# Reading a nanobody interface with a PqqD family protein, swap by swap

The target is a PqqD family protein from Thermoproteota, or possibly one domain of it. The nanobody's site is a largely helical surface that mixes aromatic, aliphatic and charged side chains.

Target sequence: MSEECRKYVIRVGDKEIFLGPDVMRVLHEYLHRPMSLEELARRLGLETWEEAYEVVKKVPAWALWTPLTMWILRLKKEGCISESEAAEA

Starting nanobody: QVQLQESGGGLVQAGGSLRLSCAASGYTSSIISQAWYRQAPGKEREFVAAITEEGPPNYADSVKGRFTISRDNAKNTVYLQMNSLKPEDTAVYYCAAKYFDGQHLEHYWGQGTQVTVSS

This is the structural model for those sequences.
């Protein structure tokens, strides 16, 4: 992963989470549908609801306030995901 | 609950500056992100800027380099510093917040403050 793309990595405890299409899709579901922090943790491969809450607090502001498709296009344009990863999103 | 109150709007000449404030009260420790939107007559509400606790701020392309969002945690207040104002910036500006109520993430809007930029 390029150094410029590390700004899209969130650190939670000993874990690093890249804000790629799969993670952002789950976060967008959390933002728009009833979902507990425990379920968010499960979906993100985290062990506790506290870890999921840390992710929500650390997500870049524009990712919380812009559509998922805009996030995916940004990642592709910056070279942080491949064309095939963007298409699968 | 969270209440949001905007202030600082007014009339200003093109090229001038204004600083908008959004004071939050209530369960403010549960706020995870705040944003500014604006709505000009006959147009849909559009995103202007956002800030979160730990991530970088974000701006609409039309305001980058001219507007700066910031937060004063001691006062539970978010600011929008607007420089080099243009007539196209004329709108009602709304503060918004996303906050965690213990179960779900909620979304709140302020009442809005009018900004008018004359040529």
């Amino acid at each position: 992963m390029s150094e410029e793309c590390r700004k899209y990595v969130i650190r939670v405890g000993d874990k690093e989470i890249f804000l790629g299409p799969d993670v952002m899709r789950v976060l967008h579901e959390y933002l728009h549908r009833p979902m507990s922090l425990e379920e968010l943790a499960r979906r993100l491969g985290l062990e506790t609801w506290e870890e999921a809450y840390e992710v929500v607090k650390k997500v870049p502001a524009w990712a919380l306030w812009t559509p998922l498709t805009m996030w995916i296009l940004r990642l592709k344009k910056e070279g942080c995901i491949s064309e095939s990863e963007a298409a699968e999103a | 609950q969270v209440q949001l109150q905007e202030s600082g709007g007014g009339l200003v000449q093109a090229g001038g500056s204004l600083r908008l404030s959004c004071a939050a009260s209530g369960y403010t420790s549960s706020i995870i992100s705040q944003a500014w939107y604006r709505q000009a007559p006959g147009k849909e509400r559009e995103f202007v800027a956002a800030i979160t606790e730990e991530g970088p701020p974000n701006y609409a392309d039309s305001v980058k380099g001219r507007f700066t969002i910031s937060r004063d945690n001691a006062k539970n207040t978010v600011y929008l510093q607007m420089n080099s104002l243009k007539p196209e910036d004329t709108a009602v500006y709304y503060c918004a917040a996303k906050y965690f109520d213990g179960q779900h993430l909620e979304h709140y809007w302020g009442q809005g403050t009018q900004v008018t930029v004359s040529s």

All structures and binding outcomes here are computed predictions, not laboratory measurements. Residues are numbered sequentially along each chain, without an antibody numbering scheme.

In the starting model, binder residues from the framework and all three CDR loops surround target W65. CDR2 also lies along target K58 to W62, while CDR3 reaches target Y30, L31, P34, L37 and Y53. Each variant is made from, and compared with, the best design so far, called the parent sequence.

## N to D at position 58

Q: What happens when this CDR2 asparagine becomes aspartate?

A: The variant comes out ahead in the prediction, and the swap is kept. Both side chains rest against target W62, but aspartate adds a salt bridge to target R74. The likely benefit is a complementary charge with almost no change in shape.

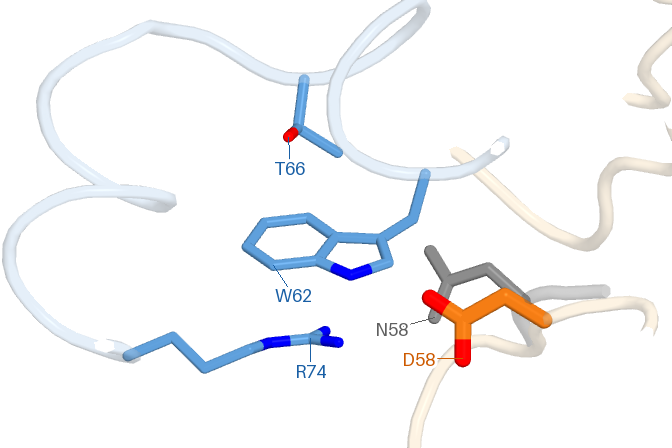
N to D at position 58, with the old side chain in gray, the new one in orange and target W62, T66 and R74 in blue. Each close-up shows one of several predicted models, with close polar atoms joined by dashes; the discussion ignores those that don't recur across predictions.

## A to L at position 96

Q: How does leucine fare in place of this CDR3 alanine?

A: It falls far behind in the prediction, so A96 stays. Alanine's methyl group sits against target W65, and with leucine the complex cannot be modelled reliably. There is probably too little room beside the ring for a branched chain.

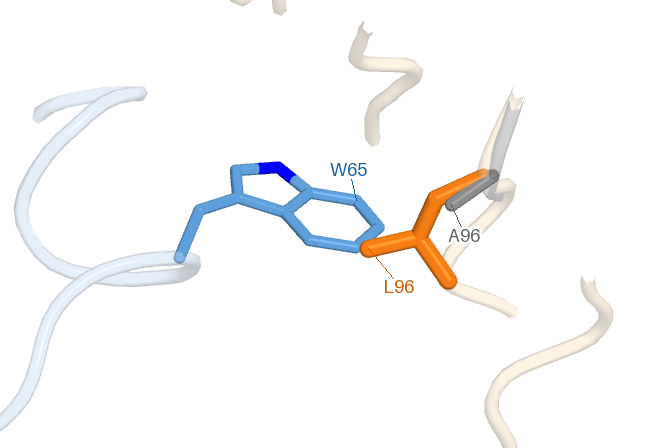
A to L at position 96, overlaid on the parent's pose beside target W65.

## E to D at position 54

Q: Does shortening this acidic CDR2 side chain matter?

A: The prediction puts the two about level, and the parent sequence keeps glutamate. Binder E54 lies near a like charge, the target's own E54, while aspartate only grazes target K57 and K58. Neither arrangement seems to count for much.

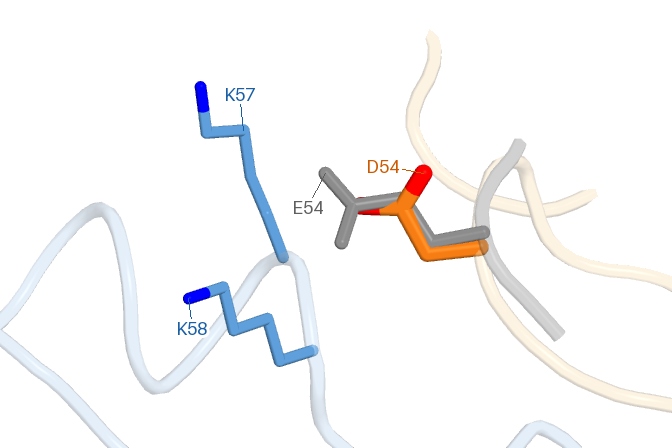
E to D at position 54, with target K57 and K58.

## S to V at position 33

Q: What does valine do in place of this CDR1 serine?

A: It puts the variant far behind in the prediction, and S33 is retained. Serine both touches target W65 and hydrogen-bonds to it, whereas the valine variant has no dependable placement. Valine is bulkier and lacks the hydroxyl, and either difference could be responsible.

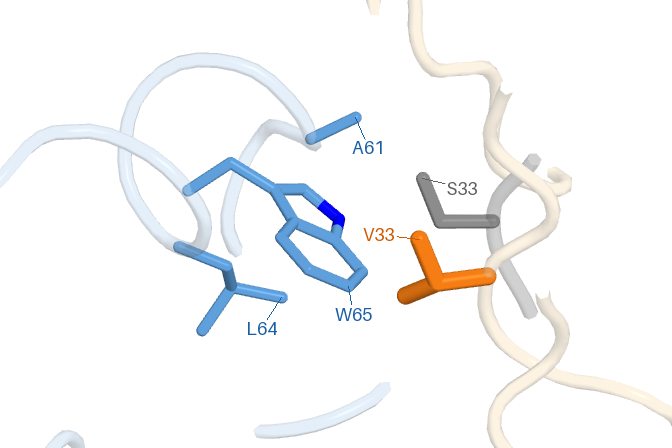
S to V at position 33, with target A61, L64 and W65.

## K to R at position 98

Q: What comes of exchanging lysine for arginine in CDR3?

A: Arginine comes out far ahead in the prediction and joins the parent sequence. Lysine lies against target L64 and W65. Arginine keeps the W65 contact, reaches target L31 and hydrogen-bonds to the backbone of L64. Nearby, binder Q103 gains contact with target S36, while binder L105 leaves L31.

Both residues are positive, so the gain probably comes from arginine's flat guanidinium group, which offers a broad packing surface as well as hydrogen-bond donors.

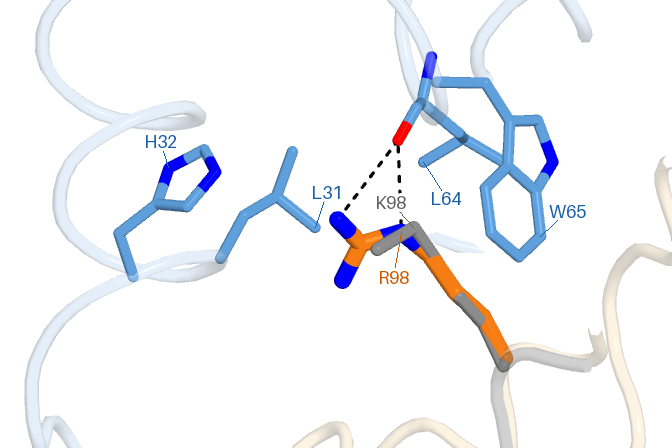
K to R at position 98, with target L31, H32, L64 and W65.

## F to W at position 100

Q: How does tryptophan compare with this CDR3 phenylalanine?

A: The prediction places it far behind, so F100 remains. Phenylalanine nestles against target L37, Y53 and V56, of which tryptophan keeps only L37. Binder Q103 also loses its backbone hydrogen bond to target Y30 and its contact with target S36, and binder H104 loses its bond to the backbone of target M35. The larger ring appears to unseat the neighboring stretch of loop.

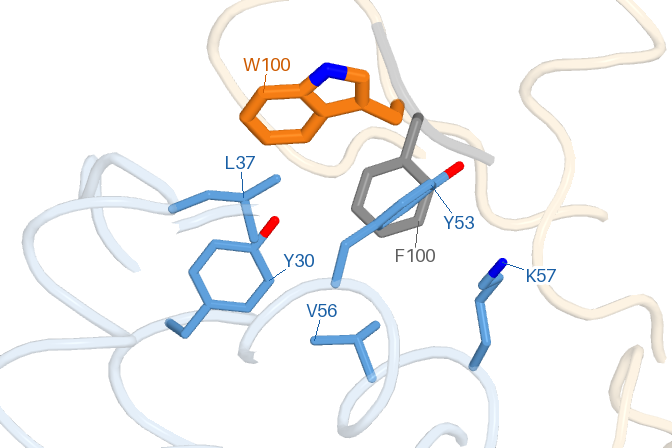
F to W at position 100, with target Y30, L37, Y53, V56 and K57.

## S to D at position 33

Q: What if the CDR1 serine becomes aspartate?

A: This variant lands far behind in the prediction and is set aside. No trustworthy model of the complex emerges. Serine's small, neutral hydroxyl bonds to target W65, and a carboxylate in its place would plausibly be costly to shield from water.

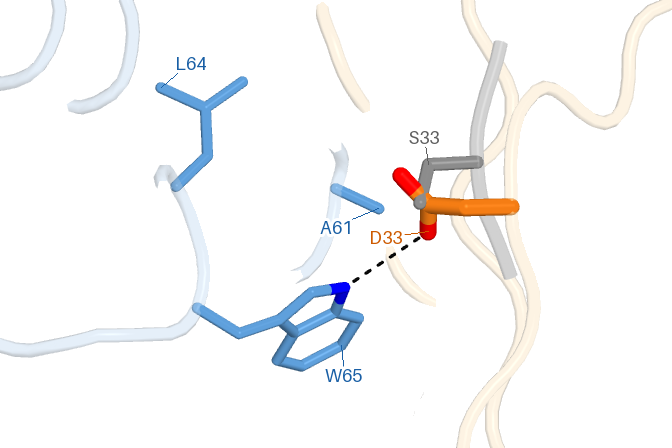
S to D at position 33, with target A61, L64 and W65.

## F to Y at position 100

Q: What is the effect of adding a hydroxyl to the ring of binder F100?

A: Tyrosine comes out behind in the prediction, and phenylalanine stays. The new ring holds target L37 and Y53 but gives up V56. Binder I32 now meets target Y53 and K57, and binder E54 forms a backbone-to-backbone hydrogen bond with K57.

However, binder Q103 and H104 lose the same contacts as with tryptophan. Together, these swaps suggest that an unadorned phenyl ring best lets the rest of CDR3 settle.

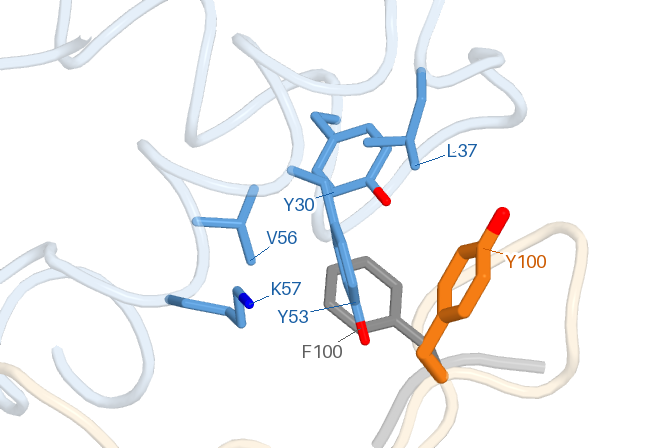
F to Y at position 100, with target Y30, L37, Y53, V56 and K57.

## S to R at position 33

Q: How does the design respond to arginine at this CDR1 position?

A: It drops far behind in the prediction, leaving S33 in place. Where serine bonds to target W65, the long, charged arginine yields no reliable bound structure. Taken with valine and aspartate, this points to a spot that needs a small, neutral hydrogen-bonding group.

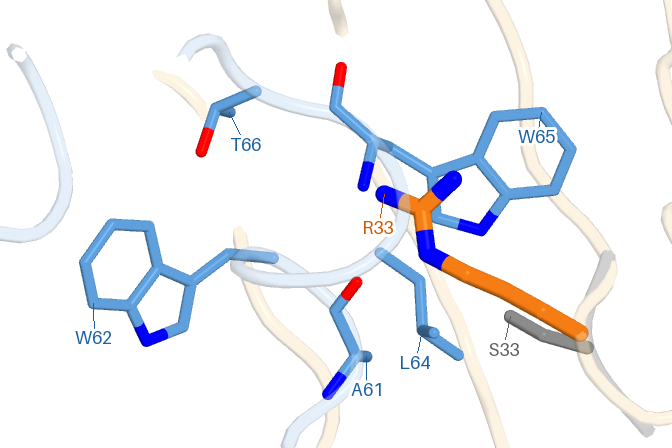
S to R at position 33, overlaid on the parent's pose with target A61, W62, L64, W65 and T66.

## D to N at position 58

Q: With binder R98 now present, what does a return to asparagine do?

A: The variant comes out far behind in the prediction, so D58 is kept. Asparagine still touches target W62 and adds a hydrogen bond to its backbone, but the salt bridge to target R74 is gone. Binder F47 and L105 pick up target W62 and L31 respectively, while binder F100 loses target V56. The additions apparently cannot replace the charge pair.

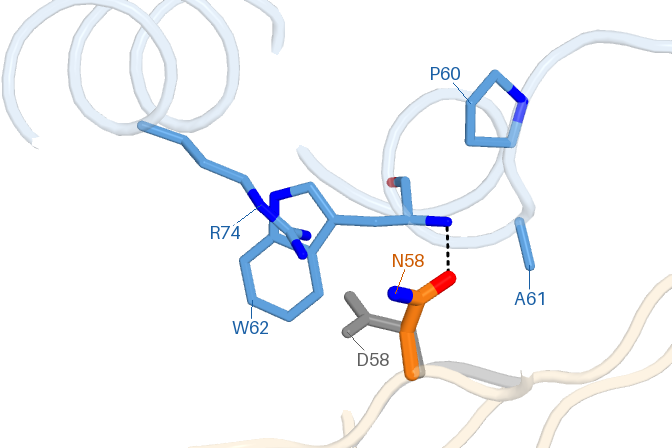
D to N at position 58, with target P60, A61, W62 and R74.

## E to Y at position 53

Q: What follows from replacing this CDR2 glutamate with tyrosine?

A: The variant runs roughly even in the prediction, and binder E53 stays. Neither residue makes a consistent contact with the target, which may be why so large a chemical change has so little effect.

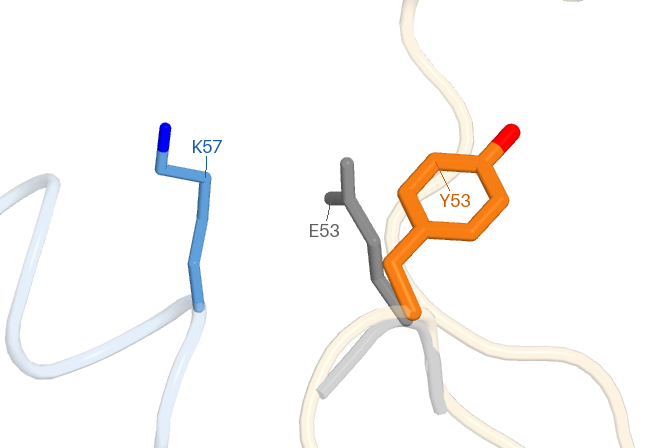
E to Y at position 53, with target K57.

## A to M at position 35

Q: How does methionine do in place of this CDR1 alanine?

A: It ends up far behind in the prediction and is not carried forward. Binder A35 lies directly against target W65, and the methionine variant cannot be placed with confidence. The longer chain probably takes up space that the tryptophan needs.

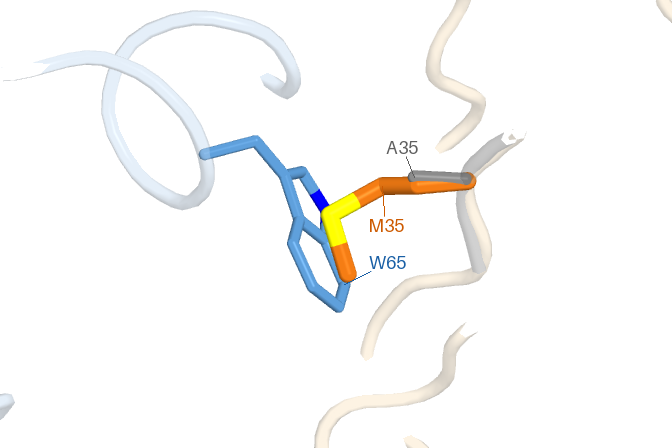
A to M at position 35, overlaid on the parent's pose beside target W65.

## D to M at position 58

Q: What happens with a nonpolar methionine at this CDR2 position?

A: The prediction leaves it far behind, and aspartate remains. Methionine preserves the contact with target W62 but cannot form a salt bridge with target R74. Elsewhere, binder L105 gains target L31 and binder Q103 loses target S36. As with asparagine, the missing charge is the likeliest cause.

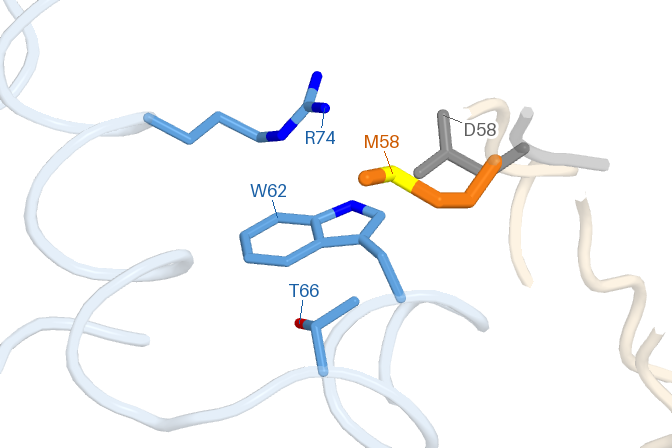
D to M at position 58, with target W62, T66 and R74.

## A to Y at position 50

Q: What if this CDR2 alanine becomes tyrosine?

A: The result is far behind in the prediction, so A50 is retained. Alanine tucks against target A61 and W65, while tyrosine gives no credible docked arrangement. Aromatic rings often pair well with tryptophan, but this position seems to lack the room.

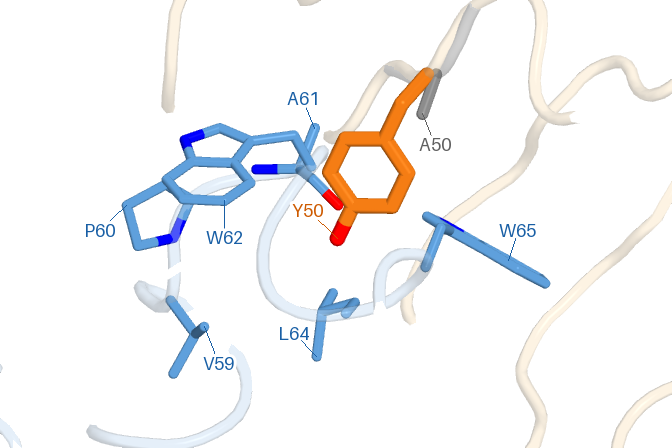
A to Y at position 50, overlaid on the parent's pose with target V59, P60, A61, W62, L64 and W65.

## P to L at position 56

Q: How does leucine compare with this CDR2 proline?

A: Leucine trails far behind in the prediction, and P56 stays. Proline only brushes target A61, yet without it the binding geometry becomes uncertain. The contacts do not explain this, though proline's restricted backbone may help shape CDR2.

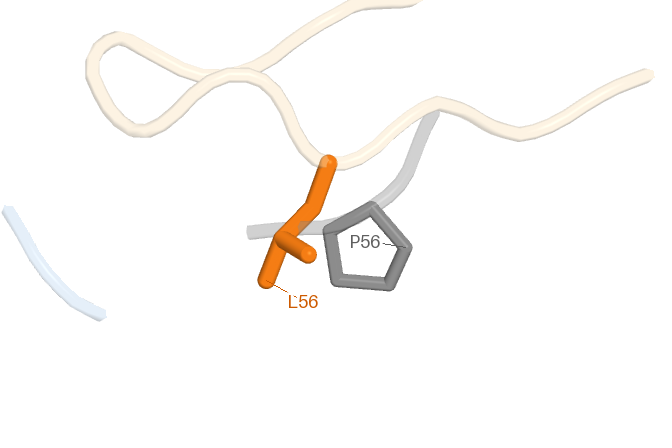
P to L at position 56, overlaid on the parent's pose, with no target residue near enough to draw.

## H to Y at position 104

Q: What does tyrosine do in place of this CDR3 histidine?

A: It comes out ahead in the prediction and enters the parent sequence. Histidine touches target M35 and hydrogen-bonds to its backbone. Tyrosine gives up that bond but spreads across target P34, M35 and S36. Broader coverage of this target loop seems to be worth the trade.

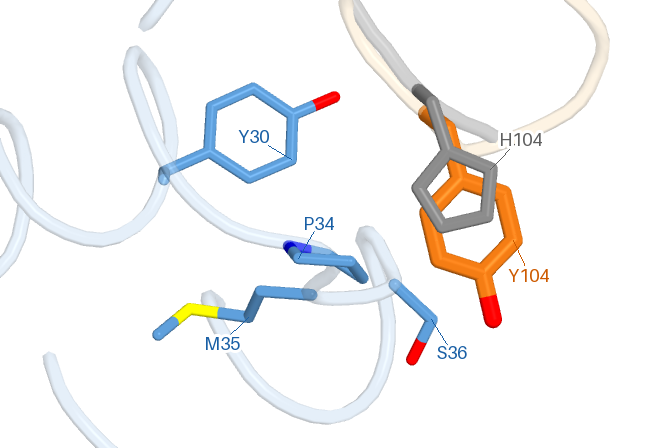
H to Y at position 104, with target Y30, P34, M35 and S36.

## Q to T at position 34

Q: What comes of changing this CDR1 glutamine to threonine?

A: The prediction puts the variant ahead, and T34 is carried forward. Both residues make only glancing contact with target W65, so the contacts offer no explanation. Threonine favors extended backbones and might steady the neighboring binder residues S33 and A35.

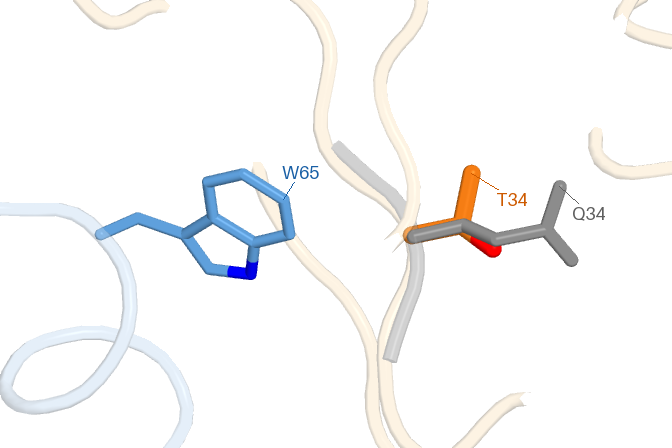
Q to T at position 34, with target W65.

## D to M at position 58, alongside T34 and Y104

Q: How does methionine fare at position 58 in this updated parent sequence?

A: It comes out behind in the prediction, so D58 stays. Methionine touches target A61 and T66 as well as W62, and binder R98 gains packing against target L64. However, the salt bridge to target R74 disappears, and binder F47 loses target W62 and T66. Extra nonpolar contact again looks like a poor substitute for the charge pair.

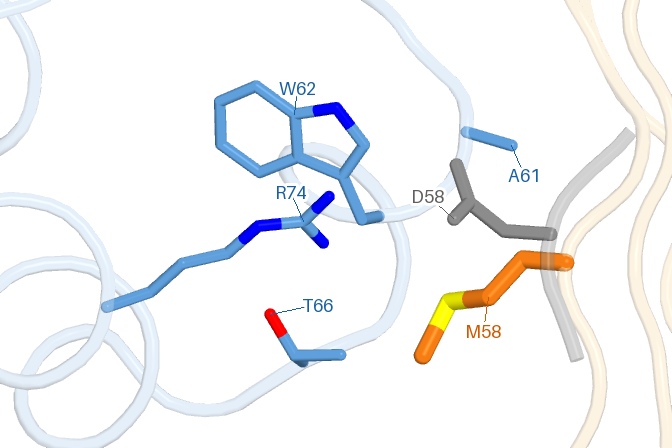
D to M at position 58, with target A61, W62, T66 and R74.

## The resulting design

The best design overall carries N to D at position 58, K to R at position 98, H to Y at position 104 and Q to T at position 34. It comes out far ahead of the start in the prediction, with a confidently modelled interface.

Final nanobody: QVQLQESGGGLVQAGGSLRLSCAASGYTSSIISTAWYRQAPGKEREFVAAITEEGPPDYADSVKGRFTISRDNAKNTVYLQMNSLKPEDTAVYYCAARYFDGQYLEHYWGQGTQVTVSS

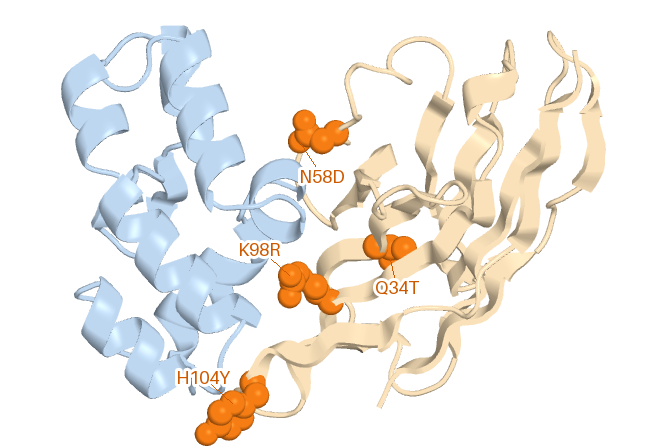
The whole final complex, with the target in pale blue, the binder in pale orange and side chains that differ from the start as orange spheres.

## What this target wants from a binder

The predictions favor a close-fitting pocket around target W65. Binder Y37 and F47 supply aromatic walls, A35, A50 and A96 stay small, and S33 provides a compact hydrogen-bonding group. Arginine suits position 98, where it lies against W65 and, in the final model, bonds to the backbone of target L31 and L64.

Around that pocket, they favor aspartate at binder position 58 to pair with target R74, phenylalanine at 100 for the hydrophobic patch of target L37, Y53 and V56, and tyrosine at 104 to cover target P34 to S36. Binder Q103 and L105 add backbone hydrogen bonds to target Y30, though no swap tests them directly. Binder T34 and P56 are preferred despite making little contact.

The swaps to avoid, by these predictions, are those that add bulk around target W65, put a charge or a branched nonpolar group at binder position 33, remove the negative charge at 58 or enlarge the ring at 100.